User: The target is the partial transposase in ISC1229 from Saccharolobus solfataricus, possibly one domain of it: MLWKEKDIRGKKTDFYDAEKLENMVNNAREYVNNPLKELVSLYLFMKDVQTKQENRLRRALFLVSDEEKLSEERLEKFSKGDFSDVKLYQLEYTGTVLREIQVLARTLLQTRDVVRFEQN

The starting antibody Fv is: VH: EVKLDETGGGLVQPGRPMKLSCVASGFTFSDFVMNWVRQSPEKGLEWVAQIKDKSKNYETYYSDSVKGRFTISRDDSKSSVYLQMNNLRAEDMGIYYCTSGDYPAYYWGQGTLVTVSA VL: DVVMTQTPLSLPVSLGDQASISCRSSQSVLYKYGISALHWYLQKPGQSPKLLIYKVSLRASGVPDRFSGSGSGTDFTLKISRVEAEDLGVYFCSQSAYDPYTFGGGTKLEIK

Structure prediction before any mutation:
């Protein structure tokens, strides 16, 4: 009944991740033999999209500076085109990348209205 | 625009000290990591020392070849970085560049020549 | 320390030729966000090194688009599509993923 290390194998991460995912789904189904199943699924999808967009923004910020840190205050500045708190190097494409950062920041702030924005 | 101006190089006898200075302009010096990189015919380009900005508590880093002999420092009010070199050896001879940045070194000075008489 | 090996050591070319310089690191120089901390500097005759390409493929300000960088893992390449006289000098690759930061031995681009 209780085994330890039986499930610890060479591909443990893949197995562990699959078990975690199955447990999350089963927990949602238990609550969702109720009307919340679709809301939980949407929430998880929106969190995934948010995480991917945050990583794109961190990558872009790192490309034009040696910085990567985000905060809600910083996102609000970026969304308005305010980069005064960023330690920018003078690089050929910096203006282009800053515009991408501005767009990503606007998108992240918009998703805050659907899914509570949580700083990584 | 951006300018890094090294001074203080010259001829020095082995075992003696020397201090290099670098004055920056054209960017907000206090925000940036500063380095010393040296160039010699024998070893090529060799990173020597780094000092972080205030947000990283001015932490300092040294190559093993200079650790305990060299001290990097900065004065943000003067937009300057310094390298105090003690107990100079023949293998320390070369052109010393002041640089700014980590990923990569974005800005380089013109260099100052350090000659150690053998 | 990460050893950076450049080939060739000397690259004689005619103006207008394509040039290709290889840089190999002794271990991966991948840093964050899928970005390798691999950079190229050009030292023209009588000058200090200047940033040319950073983070594998990004051109520094004022660097013409005939310069391109590529590679991943431990194998990186700098290409010049049509060599001009102003491109002559010594090219250095460098990594800044690991302390200490290290440089390649240089590749001298020169006219035949």
């Amino acid at each position: 009944m209780l085994w330890k290390e039986k499930d610890i194998r060479g591909k443990k991460t893949d197995f562990y991740d699959a078990e975690k995912l199955e447990n999350m789904v089963n927990n949602a189904r238990e609550y969702v033999n109720n009307p919340l199943k679709e809301l939980v699924s949407l929430y998880l999808f929106m969190k995934d999209v948010q995480t991917k967009q945050e990583n794109r923004l961190r990558r872009a910020l790192f490309l034009v500076s040696d910085e990567e840190k985000l905060s809600e205050e910083r996102l609000e500045k970026f969304s308005k085109g305010d980069f005064s708190d960023v330690k920018l190097y003078q690089l050929e494409y910096t203006g282009t990348v800053l515009r991408e950062i501005q767009v990503l920041a606007r998108t992240l702030l918009q998703t805050r209205d659907v899914v509570r924005f949580e700083q990584n | 625009e951006v300018k890094l101006d090294e001074t203080g190089g010259g001829l020095v006898q082995p075992g003696r000290p020397m201090k290099l200075s670098c004055v920056a302009s054209g960017f907000t010096f206090s925000d940036f990591v500063m380095n010393w990189v040296r160039q010699s015919p024998e070893k090529g380009l060799e990173w020597v020392a780094q000092i972080k900005d205030k947000s990283k508590n001015y932490e300092t880093y040294y190559s093993d070849s200079v650790k305990g002999r060299f001290t990097i420092s900065r004065d943000d009010s003067k937009s300057s970085v310094y390298l105090q070199m003690n107990n100079l050896r023949a293998e320390d001879m070369g052109i010393y560049y002041c640089t700014s940045g980590d990923y990569p070194a974005y800005y380089w000075g013109q260099g100052t020549l350090v000659t150690v008489s053998a | 320390d990460v050893v950076m090996t450049q080939t060739p050591l000397s690259l004689p070319v005619s103006l207008g030729d394509q040039a290709s310089i290889s840089c190999r690191s002794s271990q991966s120089v991948l840093y964050k966000y899928g970005i390798s901390a691999l950079h190229w500097y050009l030292q023209k005759p009588g000058q200090s090194p200047k940033l040319l390409i950073y983070k594998v493929s990004l051109r520094a300000s004022g660097v013409p688009d005939r310069f391109s960088g590529s590679g991943s893992g431990t194998d990186f390449t700098l290409k010049i599509s049509r060599v001009e006289a102003e491109d002559l000098g010594v090219y250095f690759c460098s990594q800044s993923a690991y302390d200490p930061y290290t440089f390649g031995g240089g590749t001298k681009l020169e006219i035949k």

Where does it sit?

Expert: The light chain covers the target's helical R58, R59, F62 and L63, while the heavy chain reaches target loop residues D66, K87 and Y89. Numbering is sequential along each chain. All structures and binding changes here come from computer prediction, not laboratory measurement.

User: The first step replaces light I to G at position 35 and light A to R at position 60. What happens?

Expert: The pair underperforms in silico, so the start remains the working design. Light I35 rests against target R59, F62 and L63, packing that glycine probably cannot supply. The variant has no reliable placement, leaving each replacement's role uncertain.

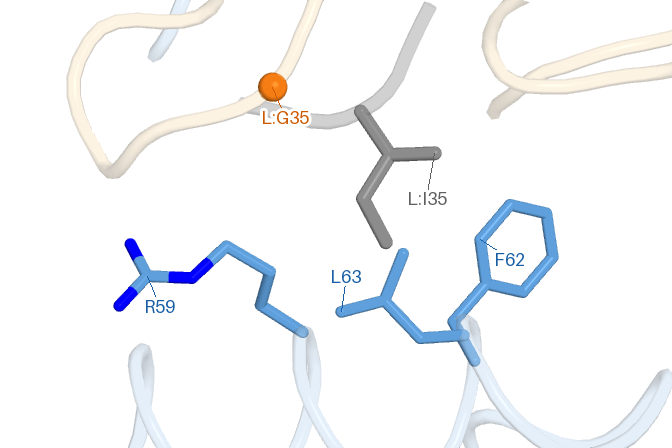
Light I to G at position 35 beside target R59, F62 and L63, with the old side chain gray, the new orange and the target blue. Throughout, dashed lines are the polar contacts of just the one model drawn; the text follows the consensus of the predictions, so the two can differ.

User: What about heavy Y to F at position 107?

Expert: Predicted binding is about level, and tyrosine stays. Its ring lies against target Y89. Phenylalanine might do likewise, but the variant's pose is too uncertain to tell.

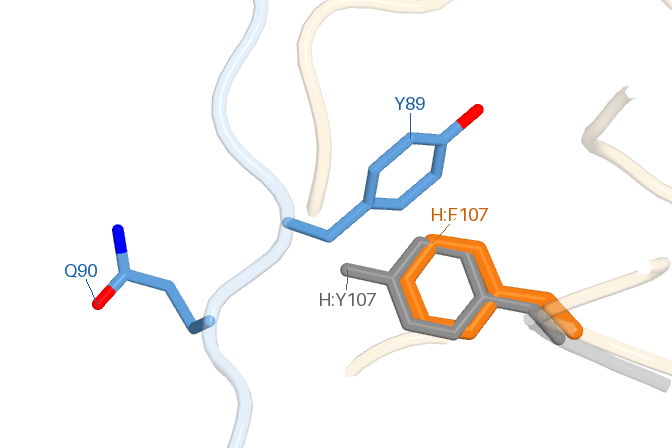
Heavy Y to F at position 107 near target Y89 and Q90.

User: And light A to T at position 60 with light S to K at position 61?

Expert: This is a better predicted binder and becomes the working design. Both old residues only graze target Q90, L91 and E92. Light T60 remains peripheral, but light K61 packs against target Q90, and their backbones hydrogen-bond. Heavy Y106 also bonds to that backbone, suggesting a firmer hold on the loop.

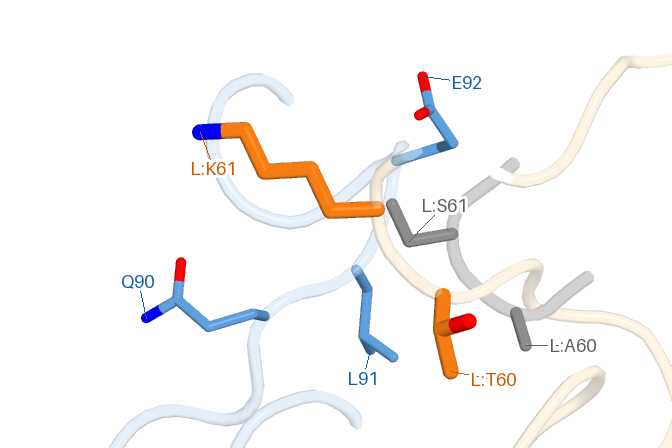
The light 60 and 61 replacements beside target Q90, L91 and E92.

User: How about light Y to D at position 33 and light K to N at position 61?

Expert: They are predicted to impair binding severely and are dropped. Light Y33 nestles among target R58, R59, F62 and E68. Aspartate lacks that ring and might repel target E68, though no dependable pose emerges and light N61 may contribute.

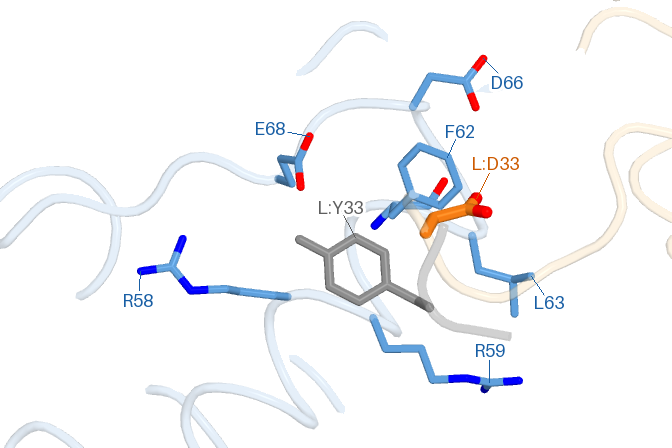
Light Y to D at position 33, overlaid on the earlier pose, near target R58, R59, F62 and E68.

User: What follows from heavy G to K at position 101 and light Y to F at position 33?

Expert: The variant outperforms the working design in silico and takes its place. Heavy G101 has no steady contact, whereas lysine hydrogen-bonds to the target L88 backbone and lies against target Y89. That reach plausibly helps. Light F33 keeps its ring contacts but loses a hydrogen bond to target E68.

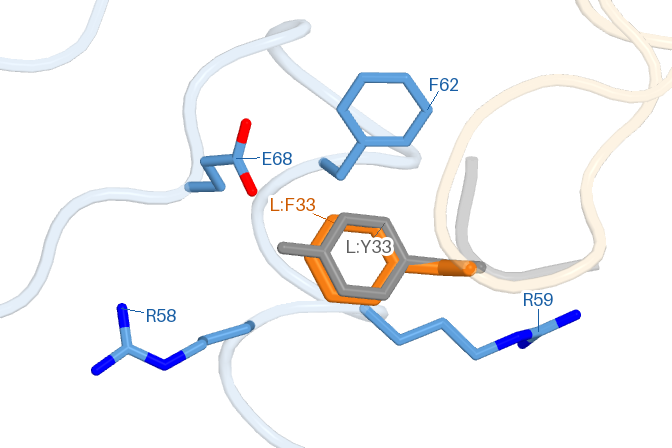
Light Y to F at position 33 among target R58, R59, F62 and E68.

User: And light L to H at position 58 with light R to S at position 59?

Expert: That gives a poorer predicted binder, so neither stays. Histidine keeps leucine's contact with target L63 but loses target L91. Serine preserves the backbone bond to target E92, yet lacks arginine's packing there and its hydrogen bond to target Y93. Either loss could matter.

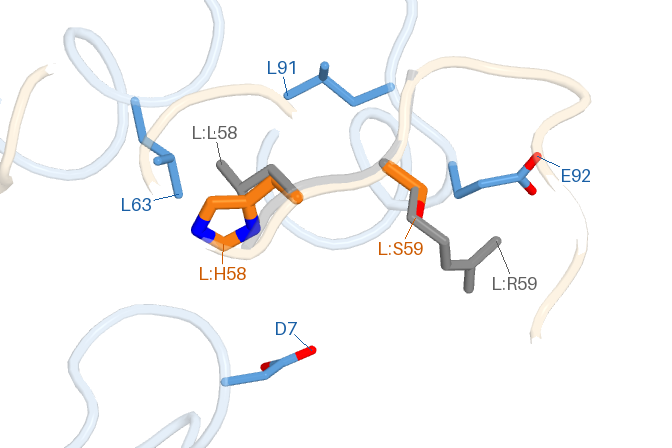
The light 58 and 59 replacements near target L63, L91 and E92, with the old binder overlaid on the new pose.

User: What about heavy P to R at position 104 and light F to Y at position 33?

Expert: Performance in silico is essentially unchanged, and the working design stands. Arginine gives up proline's contacts with target Y89, while tyrosine regains the hydrogen bond to target E68. These effects may cancel, or both may be small.

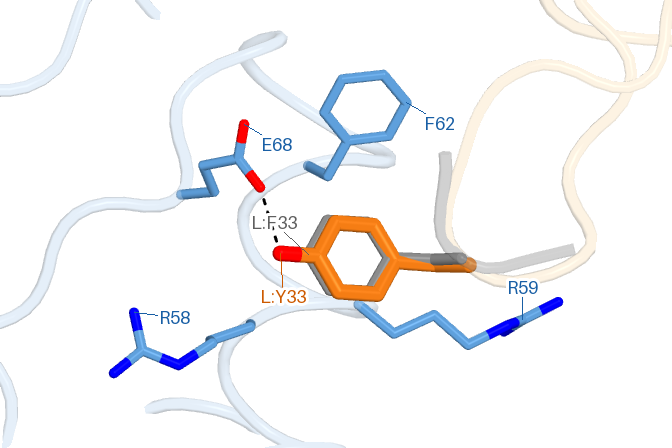
Light F to Y at position 33 among target R58, R59, F62 and E68.

User: And light I to T at position 35 with light K to N at position 55?

Expert: This step underperforms badly in silico and is discarded. Light K55 hydrogen-bonds to the target F62 backbone and forms a salt bridge with target D66. Asparagine is shorter and neutral, and threonine offers less hydrophobic surface than isoleucine. Without a trustworthy pose, these explanations are tentative.

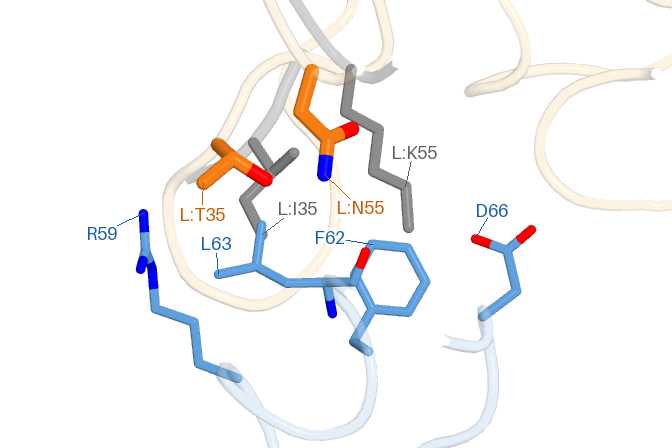
The light 35 and 55 replacements, overlaid on the earlier pose, near target R59, F62, L63 and D66.

User: How do light T to K at position 60 and light K to N at position 61 fare?

Expert: They are predicted to impair binding and are left behind. Light 60 stays marginal, while light N61 keeps the backbone bond to target Q90 and adds a hydrogen bond to target E92. Light G62 loses its own bond to that residue. These mixed changes do not explain the decline.

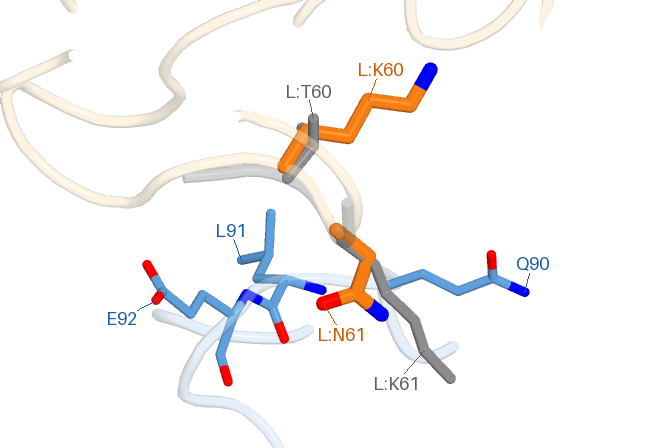
The light 60 and 61 replacements beside target Q90, L91 and E92.

User: And light I to M at position 35 with light K to G at position 55?

Expert: The result is a far poorer predicted binder, and neither is kept. Glycine cannot form lysine's salt bridge to target D66, and methionine may fit the helix less snugly than branched isoleucine. The new contacts cannot be modelled reliably.

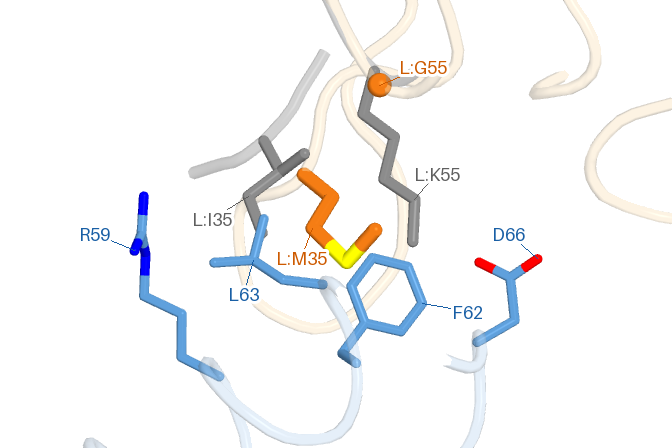
The light 35 and 55 replacements, overlaid on the earlier pose, beside target R59, F62, L63 and D66.

User: What about heavy Y to H at position 103 and heavy P to A at position 104?

Expert: Together they are predicted to improve binding, and both carry forward. Heavy 103 trades a backbone hydrogen bond to target Y89 for packing against target F62 and D66. Heavy A104 retains its backbone bond to target Y89, and heavy D102 now engages target D66. A smaller ring and freer backbone may let the loop settle.

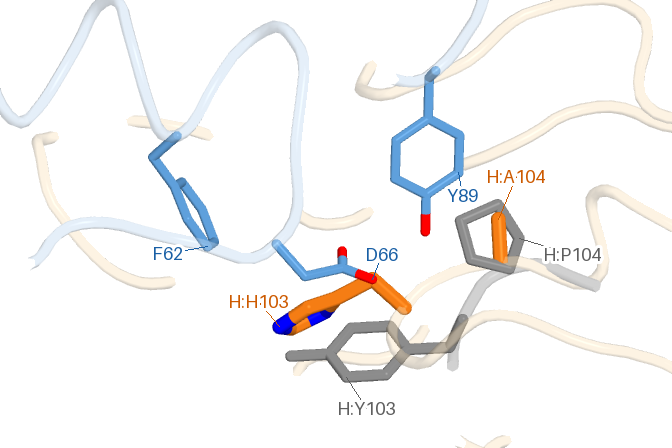
The heavy 103 and 104 replacements near target F62, D66 and Y89.

User: And heavy K to G at position 101 with light K to S at position 61?

Expert: The pair underperforms by a wide margin in silico, so both lysines stay. Glycine loses the bond to the target L88 backbone and only brushes target Y89. Serine still holds target Q90 but loses target L91. Long side chains seem useful along this loop.

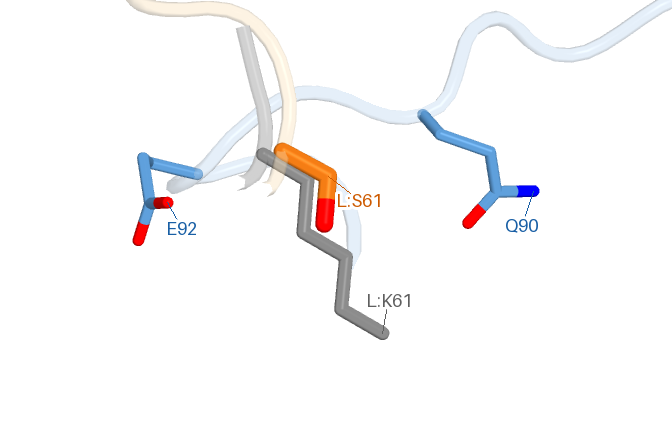
Light K to S at position 61 near target Q90 and E92, with the old binder overlaid on the new pose.

User: What if heavy H to Y at position 103 accompanies light K to S at position 61?

Expert: It is a poorer predicted binder and is set aside. Heavy Y103 keeps target D66 but loses target F62, and serine again loses target L91. The milder decline hints that removing heavy K101 matters in the previous step.

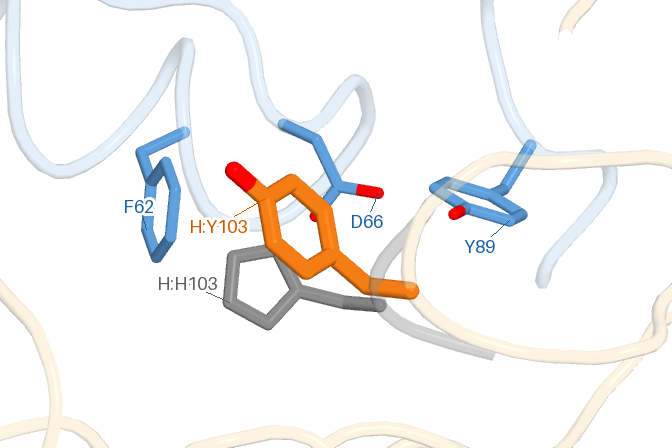
Heavy H to Y at position 103 near target F62, D66 and Y89.

User: And light T to A at position 60 alone?

Expert: The reversal is predicted to impair binding, so threonine stays. Both residues only skim target Q90, L91 and E92, so direct contacts offer no explanation. Light L51 loses its packing against target Y89, suggesting an indirect effect.

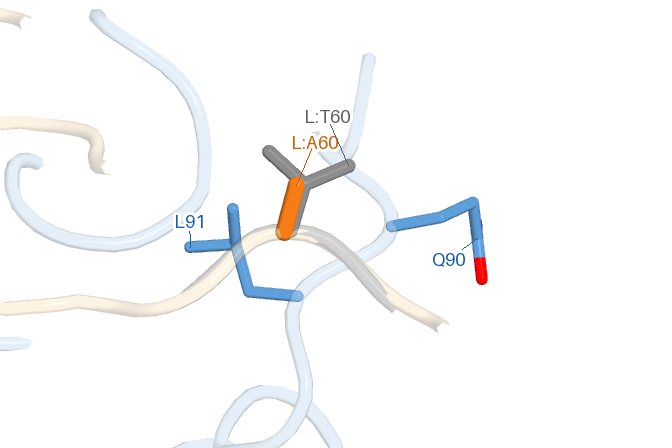
Light T to A at position 60 beside target Q90 and L91.

User: What does light Y to H at position 54 do?

Expert: It outperforms in silico and joins the working design. This framework residue keeps its packing against target Y89 and L91, while its hydrogen bond moves from target D66 to the target L63 backbone. Light K55 regains a salt bridge to target D66, perhaps because the smaller ring leaves room.

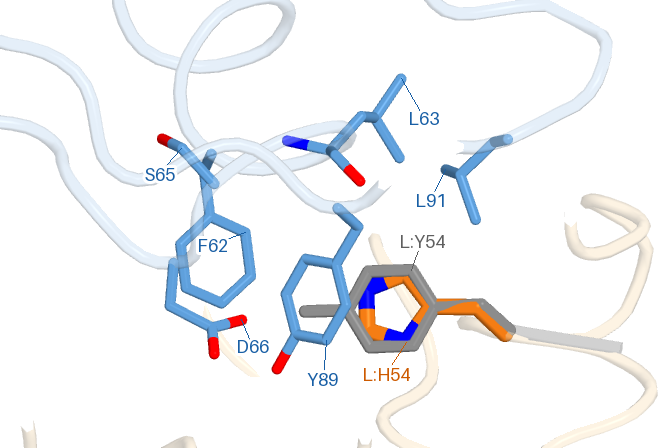
Light Y to H at position 54 among target L63, D66, Y89 and L91.

User: How about heavy A to P at position 104 and light S to Y at position 57?

Expert: They underperform in silico and are not adopted. Proline still touches target Y89 but loses the backbone hydrogen bond, and heavy K101 loses its bond to target L88. Proline bonds to target Y89 in an earlier design, so any penalty probably depends on its surroundings. Light Y57 finds no steady partner.

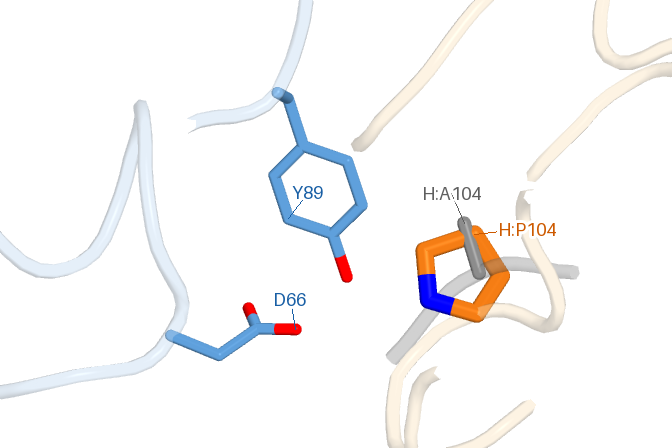
Heavy A to P at position 104 near target D66 and Y89.

User: And light I to N at position 35 with light S to N at position 57?

Expert: This is a much poorer predicted binder and is rejected. Light N35 scarcely reaches target R59, F62 and L63, while light 57 stays peripheral. Light H54 loses its hydrogen bond and light K55 its salt bridge, so losing isoleucine's packing plausibly loosens the whole patch.

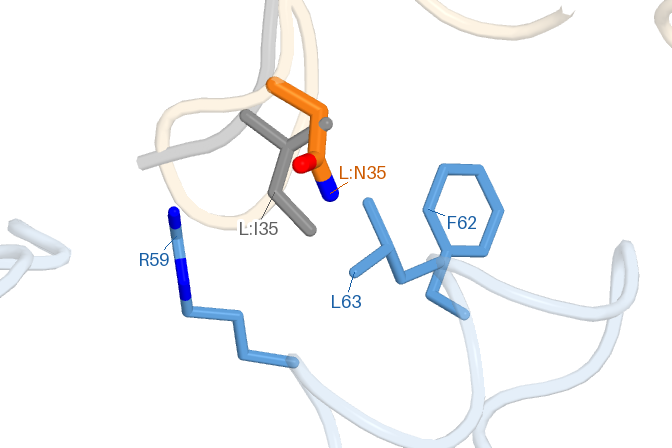
Light I to N at position 35 beside target R59, F62 and L63.

User: Which design is best overall?

Expert: It carries heavy K101, H103 and A104 with light F33, H54, T60 and K61. It is a far better predicted binder than the start, with a moderately confident interface: VH: EVKLDETGGGLVQPGRPMKLSCVASGFTFSDFVMNWVRQSPEKGLEWVAQIKDKSKNYETYYSDSVKGRFTISRDDSKSSVYLQMNNLRAEDMGIYYCTSKDHAAYYWGQGTLVTVSA VL: DVVMTQTPLSLPVSLGDQASISCRSSQSVLYKFGISALHWYLQKPGQSPKLLIHKVSLRTKGVPDRFSGSGSGTDFTLKISRVEAEDLGVYFCSQSAYDPYTFGGGTKLEIK

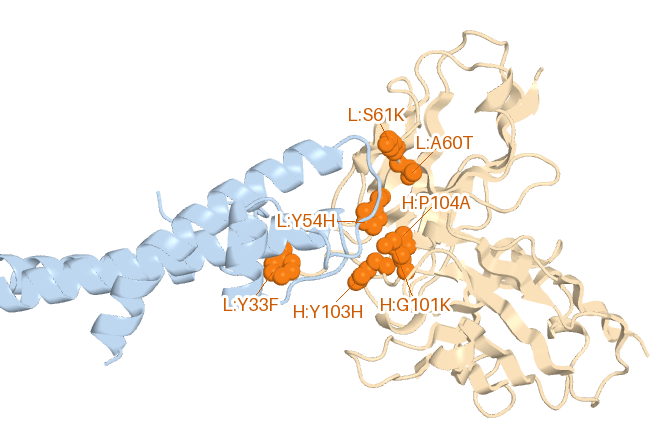
The final complex, with the target pale blue, the binder pale orange and the changed side chains as orange spheres.

User: What does this target want from a binder?

Expert: Around target R59, F62 and L63, the predictions favor an aromatic ring at light 33 and hydrophobic isoleucine at light 35. Nearby, they favor compact histidine at light 54 and positively charged light K55 facing target D66.

Along target K87 to Y93, they favor backbone hydrogen bonds supported by packing from long side chains at heavy K101, light R59 and light K61, plus hydrophobic light L58. Heavy H103 with small A104 links the two patches, and light T60 beats alanine despite little contact.

The predictions discourage shrinking light 35 or making it polar, putting an acid at light 33, and shortening those lysines. Only the preferences at light 54 and 60 rest on single replacements, while the others are inferred from pairs.